Researcher: The target is a Cys-tRNA(Pro)/Cys-tRNA(Cys) deacylase from Acidobacteriota, possibly one domain of it: MKTRGIEFLEKNRVEHKVFTYDHKVKGAEFAAEQTGIELERMIKTLVVCDVRGKDFYFVLMPGDKSVDMKKLAKCLGKKKMRMSTVQEAQKLTNYLVGGISPFGAKTKLPVVMEKSLEQFEKVGINGGGRGIIVEISLNDLKSLLNPEVCEVAKS

The starting design is a 94-residue minibinder: SSLDKYIELFKNPESYKKPPEEIVKKFAKELEKLLKEGKITEETIKKLYNVIKGNDELIIVLFNKIVEEGYDKLLDEIVDVHDEYQEEQQESQV

Structure prediction before any mutation:
């Protein structure tokens, strides 16, 4: 059964490869292991916002790095950012955690992408379901999502 | 502290899942009062966060009141606790 994320890619005629696996263990490391996509090009899709919960963003991070919330706030010109709650993320995207994709999300959120992802020709990213990864060209991802590209990873 | 009664109240799933509007307003007023009086410690706020972390409305009340009262250091501490918890929950998003 196709997810909204995969339907979005198909509607936009974007070349992609679908990987599925039994989602027994959470995290990018297991996804990388199961798909054969290297951890550093397996994207974590995070949902963040300002402290008051007024402005929400997707943050695309490589699987081997953690977001630096201070660098993120600076990138966005905000005083302070926080992670969204699980409830906020699921309500905004209409996906479940473990299956959140920026593709086909219910609410069209602005996107921030960690700069180090630009070194890769192709990346893995959740397709809108647990255990569902799509591999897509970085250029197509950038064309679809029009992200703000910043250095937002912890050193 | 007077927040102890809310900490005890919100340990009950029925109480924190769907708190009556009046309870939320009283909680917000008591929180504001104690912040203005400088009577809330980092320890108390962290205990409070741990009982309300499953309820967005209560979390938003907490953050809004701390921001409104201008306690930047306390805000930094509780946002760190929040981010660690929520990022762990969101780590399954791959």
């Amino acid at each position: 059964m196709k997810t909204r994320g995969i339907e979005f890619l198909e509607k936009n005629r974007v070349e992609h490869k679908v990987f599925t696996y039994d989602h027994k263990v959470k995290g990018a490391e297991f996804a990388a292991e199961q798909t054969g996509i290297e951890l550093e090009r397996m994207i974590k899709t995070l949902v963040v916002c300002d402290v008051r919960g007024k402005d929400f963003y997707f943050v695309l991070m490589p699987g081997d790095k953690s977001v630096d919330m201070k660098k993120l706030a600076k990138c966005l010109g905000k005083k302070k950012m926080r992670m969204s709650t699980v409830q906020e993320a699921q309500k905004l995207t209409n996906y479940l955690v473990g299956g959140i994709s920026p593709f086909g999300a219910k609410t069209k959120l602005p996107v921030v992408m960690e700069k180090s992802l630009e070194q890769f020709e192709k990346v893995g990213i959740n397709g809108g379901g647990r255990g569902i990864i799509v591999e897509i060209s970085l250029n197509d991802l950038k064309s679809l999502l029009n992200p703000e590209v910043c250095e937002v990873a912890k050193s | 502290s007077s927040l102890d009664k809310y900490i005890e109240l919100f340990k009950n799933p029925e109480s924190y899942k769907k708190p009556p509007e009046e309870i939320v307003k009283k909680f917000a007023k008591e929180l504001e009062k104690l912040l203005k009086e400088g009577k809330i410690t980092e320890e108390t706020i962290k205990k409070l966060y741990n009982v309300i972390k499953g309820n967005d409305e209560l979390i938003i009340v907490l953050f809004n009141k701390i921001v409104e009262e201008g306690y930047d250091k306390l805000l930094d501490e509780i946002v760190d606790v929040h981010d660690e918890y929520q990022e762990e929950q969101q780590e399954s998003q791959v």

How does it sit?

Modeller: The structures and outcomes here are all computed, with binding judged from scores of predicted complexes rather than measured. The binder's helix 4 lies against the target's V51, R82, T85 and Q87. Helix 5 follows the target from K80 to V86, hydrogen bonding to its backbone, and the tail reaches target A28, M42 and V97. This design is our first template.

Researcher: What about I to D at position 60, with D to V at position 83?

Modeller: I60, in helix 4, grazes target R82 and E88. D83, in helix 5, rests on target R82 and M83 and hydrogen bonds to the M83 backbone. The mutant is inferior by the score. D60 hydrogen bonds to target T85 but sits near the like charge of target E88, while V83 contacts target M69 and R82 without the backbone bond. Either mutation could be responsible.

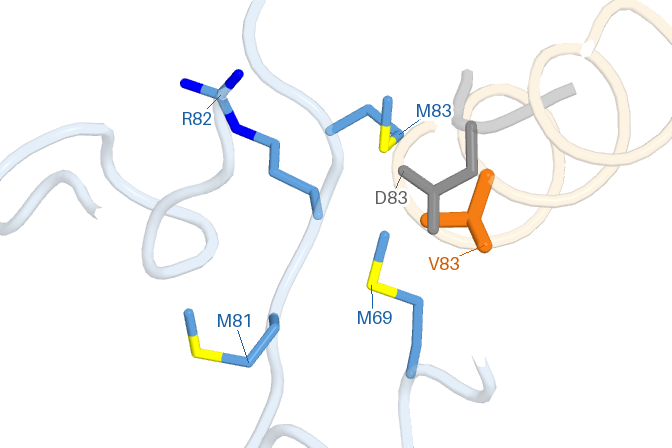
D to V at binder position 83 near target M69, R82 and M83, with the old side chain gray, the new one orange and target residues blue. These views use one predicted model apiece and draw its polar contacts as dashes; the discussion ignores those that don't recur across predictions.

Researcher: And Q to A at position 93?

Modeller: Q93, in the tail, touches target V97 and I100. The score is about level, so the template stays. Alanine keeps the V97 contact and forms backbone hydrogen bonds with target G98 and G99, which may make up for the lost side chain.

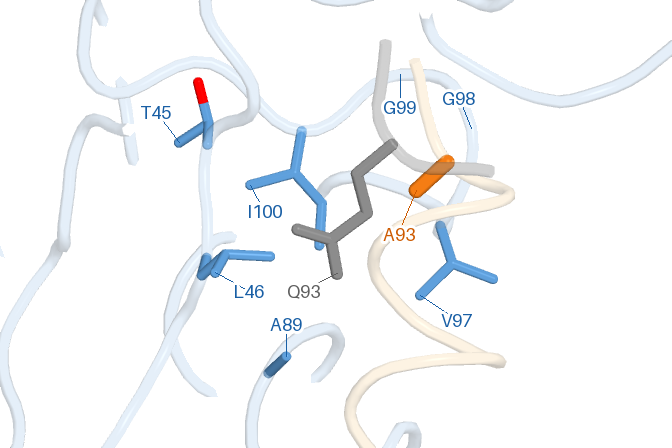
Q to A at binder position 93, beside target V97, G98, G99 and I100.

Researcher: D to N at position 83, with Q to F at position 89?

Modeller: D83 bonds to the target's M83 backbone, and Q89, further along helix 5, leans on target V86. By the score, this pair is inferior. N83 keeps the bond and F89 still meets V86, but the binder's Q86 loses its hydrogen bond to the V86 backbone. That loss may matter, though it cannot be assigned to either mutation.

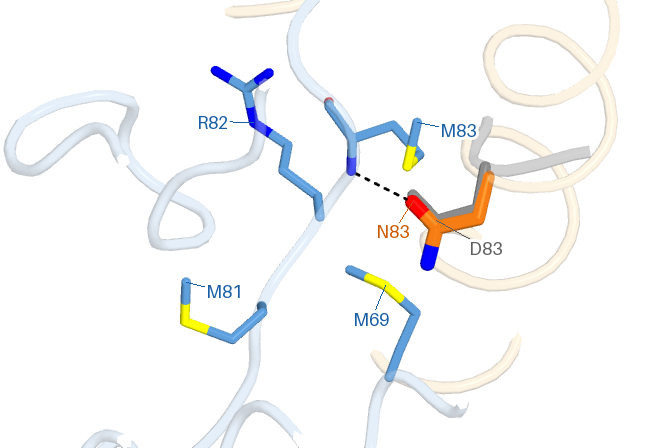
D to N at binder position 83, near target M69, R82 and M83.

Researcher: E to M at position 88?

Modeller: The binder's E88, in helix 5, only brushes target K26. The mutant scores much like the template, which stays. Methionine finds no lasting contact, suggesting this position contributes little.

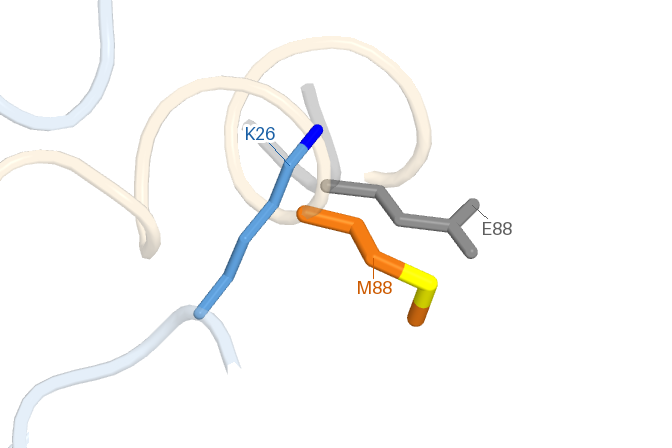
E to M at binder position 88, with target K26.

Researcher: N to D at position 64, with E to D at position 68?

Modeller: Both old residues sit in helix 4 and hardly reach target R52. This mutant is superior by the score and becomes the template. Each aspartate forms a salt bridge with R52. The binder's V67 also settles against that arginine, and its D72 pairs with target K79. Short acidic side chains a helical turn apart seem well placed to share the arginine's positive charge, though this mutant cannot divide the credit.

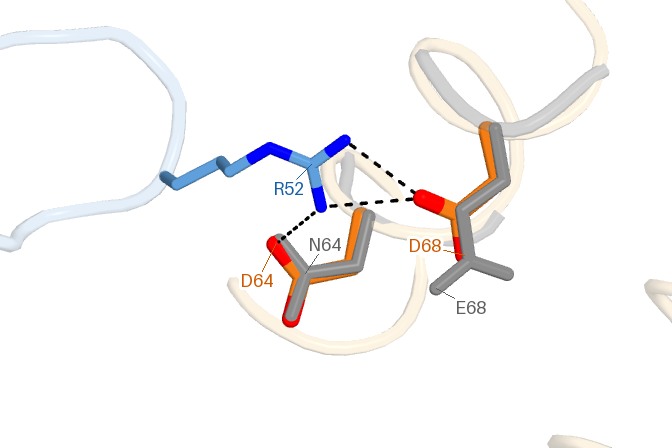
N to D at binder position 64 and E to D at position 68, with target R52.

Researcher: V to L at position 79?

Modeller: In the template, V79 of helix 5 lies against target K80 and R82. The score hardly moves, and valine stays. Leucine touches only R82, so there seems to be some latitude in how a hydrophobic residue meets these long side chains.

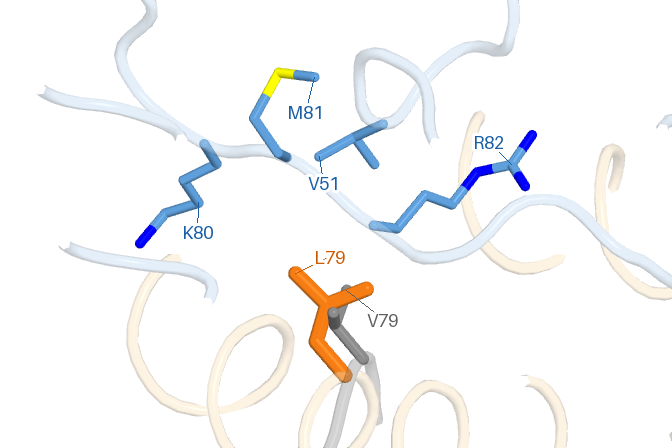
V to L at binder position 79, near target V51, K80 and R82.

Researcher: D to P at position 76?

Modeller: D76, in helix 5, makes a salt bridge with target K80. The mutant is far inferior by the score, and the prediction cannot place it reliably on the target. Proline removes the charge and lacks the backbone NH that a helix uses for hydrogen bonding, so it may disturb both the pairing and the helix.

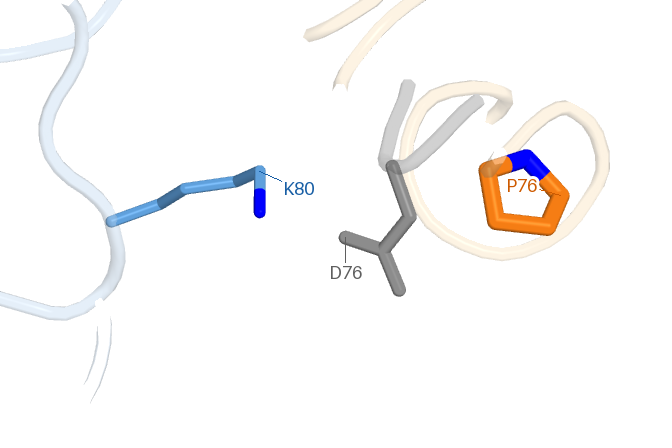
D to P at binder position 76 near target K80, with the mutant laid onto the template's pose.

Researcher: D to E at position 64?

Modeller: D64 is salt-bridged to target R52. Glutamate proves inferior by the score. It has the same charge but holds no stable contact with the target. Its extra methylene probably leaves the carboxylate poorly placed, so reach appears to matter as well as charge.

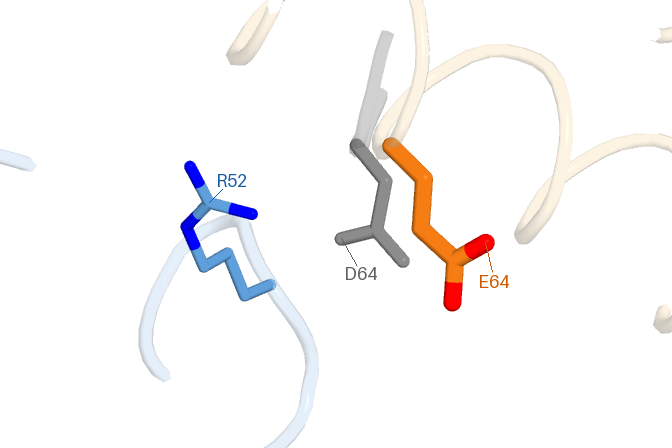
D to E at binder position 64, with target R52.

Researcher: L to A at position 75, with E to Q at position 87?

Modeller: Both are in helix 5, where L75 covers target V51 and K80, and E87 just grazes target M83. The score ranks this mutant inferior. Q87 gains contact with target V67 and M83, but A75 falls short of the target. Losing the leucine's hydrophobic packing is a plausible cause, although it is not isolated here.

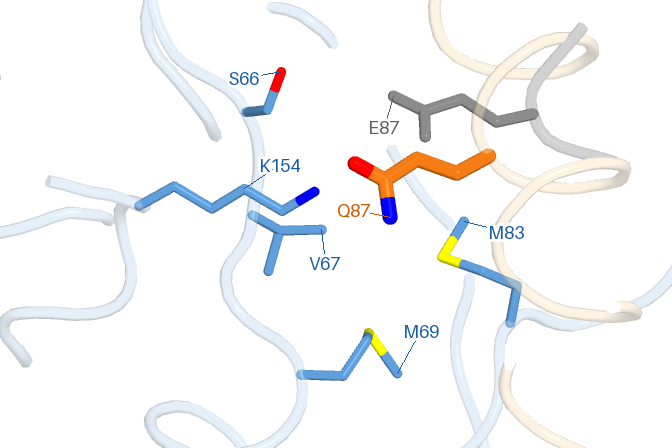
E to Q at binder position 87, near target V67, M83 and K154.

Researcher: D to E at position 83, with E to K at position 88?

Modeller: D83 touches target R82 and bonds to the target's M83 backbone, while the binder's E88 skims target K26. This one is inferior by the score, and by a wide margin. E83 pairs with target K154 but gives up both the R82 contact and the backbone bond. K88 makes no steady contact. I suspect the longer acid more, since methionine is tolerated at 88, but a lysine near target K26 could also be unfavorable.

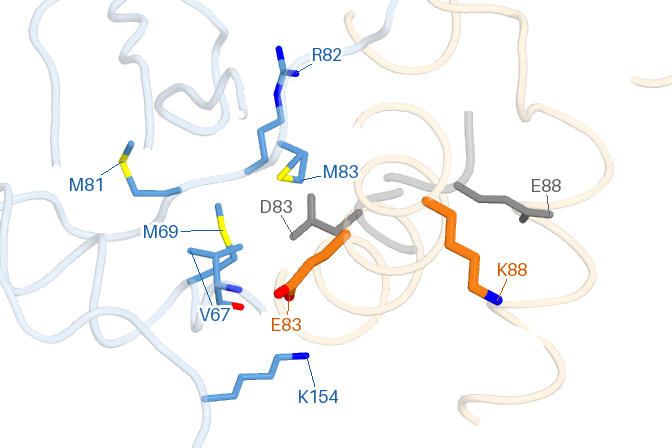
D to E at binder position 83 and E to K at position 88, with target M69, R82, M83 and K154.

Researcher: D to V at position 64?

Modeller: Here the aspartate paired with target R52 is replaced. The result is far inferior by the score. Valine scarcely meets R52 and has no charge to offer it, so the missing salt bridge is the likely cause.

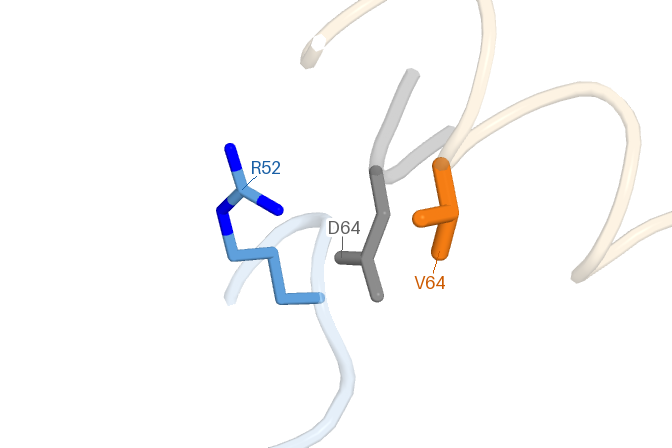
D to V at binder position 64, with target R52.

Researcher: F to W at position 63, with D to Y at position 64?

Modeller: F63, in helix 4, sits on target V51 and R82, next to D64 and its bridge to target R52. By the score, the mutant is greatly inferior. W63 keeps that packing and adds a hydrogen bond to the V51 backbone, but Y64 makes only glancing contact with R52. The lost bridge fits the other mutations at 64, leaving tryptophan's own effect unknown.

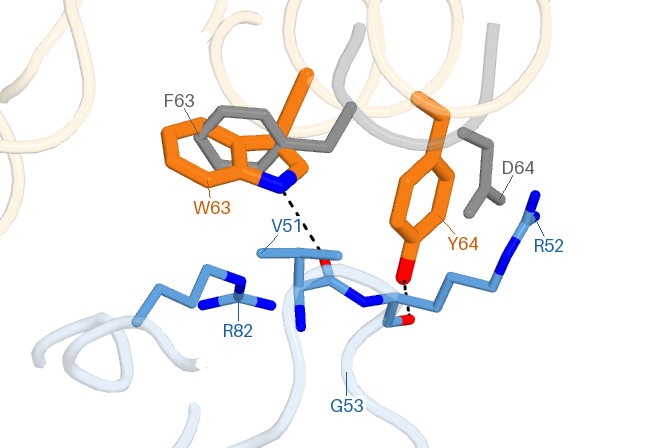
F to W at binder position 63 and D to Y at position 64, near target V51, R52 and R82.

Researcher: D to N at position 68, with V to I at position 79?

Modeller: D68 also bridges to target R52, and V79 rests on target K80 and R82. The score is essentially unchanged, so the template stays. N68 still hydrogen bonds to R52, and I79 keeps the valine's contacts. Charge appears less important at 68 than at 64.

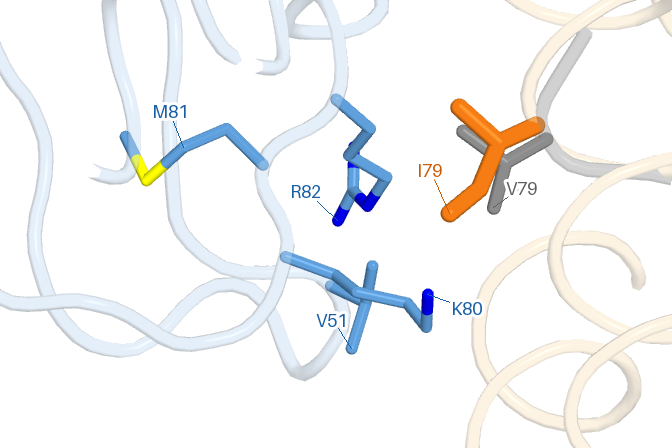
V to I at binder position 79, near target V51, K80 and R82.

Researcher: Q to K at position 90?

Modeller: Q90, late in helix 5, bonds to the backbone of target S84 and touches target V86 and V97. Mutant and template are about even by the score, and glutamine stays. Lysine preserves those contacts and also bonds to the S84 side chain, so either long hydrogen bond donor seems to serve.

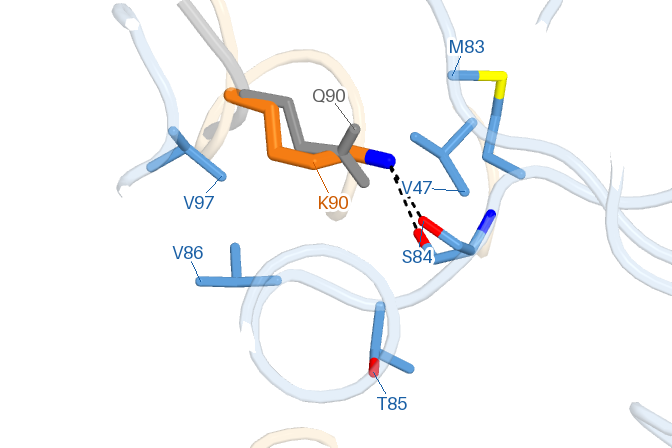
Q to K at binder position 90, near target S84, V86 and V97.

Researcher: E to K at position 87?

Modeller: The template's E87 has only slight contact with target M83. Lysine is superior by the score, making this the new template. K87 lies along target V67 and M83 and hydrogen bonds to that valine's backbone, despite the like charge of target K154 nearby. The binder's Q90 gains a bond to the target's V47 backbone, and its E91 meets target K44. Lysine probably suits the spot because its carbon chain can pack while its amine reaches a backbone carbonyl.

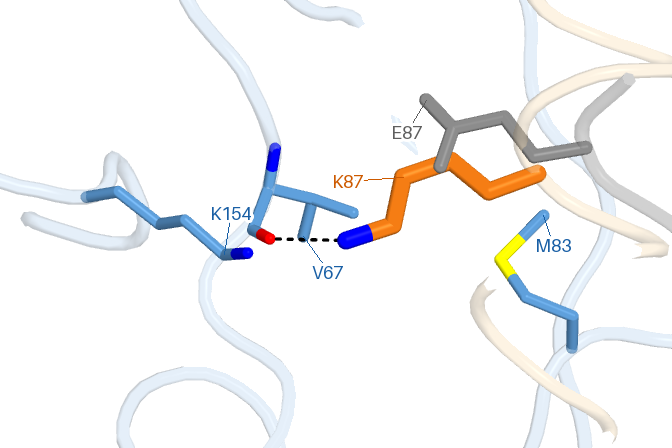
E to K at binder position 87, with target V67, M83 and K154.

Researcher: G to D at position 54, with D to A at position 56?

Modeller: G54, in the loop before helix 4, is just within reach of target Q87. D56, in that helix, touches the same glutamine and hydrogen bonds to target T85. The score shows no real difference, so the template stays. A56 loses the T85 bond but keeps the packing, and both new residues bond to target Q87 through their backbones, which may compensate.

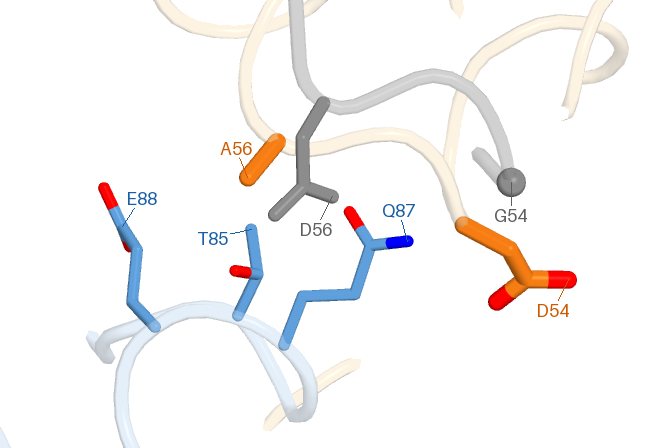
G to D at binder position 54 and D to A at position 56, near target T85, Q87 and E88.

Researcher: Which design comes out best overall?

Modeller: The one carrying N to D at position 64, E to D at position 68 and E to K at position 87. It is far superior to the start by the score, and its interface is predicted with confidence: SSLDKYIELFKNPESYKKPPEEIVKKFAKELEKLLKEGKITEETIKKLYNVIKGNDELIIVLFDKIVDEGYDKLLDEIVDVHDEYQKEQQESQV

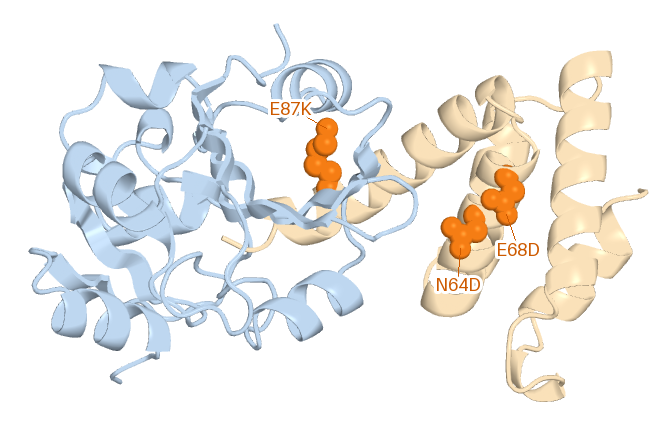
The final complex, with the target pale blue, the binder pale orange and side chains that differ from the start as orange spheres.

Researcher: So what does this target want from a binder?

Modeller: The predictions favor acids facing its basic residues: aspartate specifically at binder position 64 and aspartate or asparagine at 68 for target R52, and aspartate at 76 for target K80. They favor hydrophobic side chains at binder positions 63, 67, 75 and 79, over target V51 and the stems of the neighboring basic residues, with valine, leucine or isoleucine all serving at 79.

Along helix 5, the preferred design bonds to the target's backbone through H82, D83, Q86, K87 and Q90, with lysine an alternative at 90. Binder positions 54, 56, 88 and 93 appear more forgiving. The predictions argue against proline at 76 and a longer or uncharged residue at 64. Replacing D83 or shrinking L75 also looks unfavorable, though that evidence comes only from paired mutations.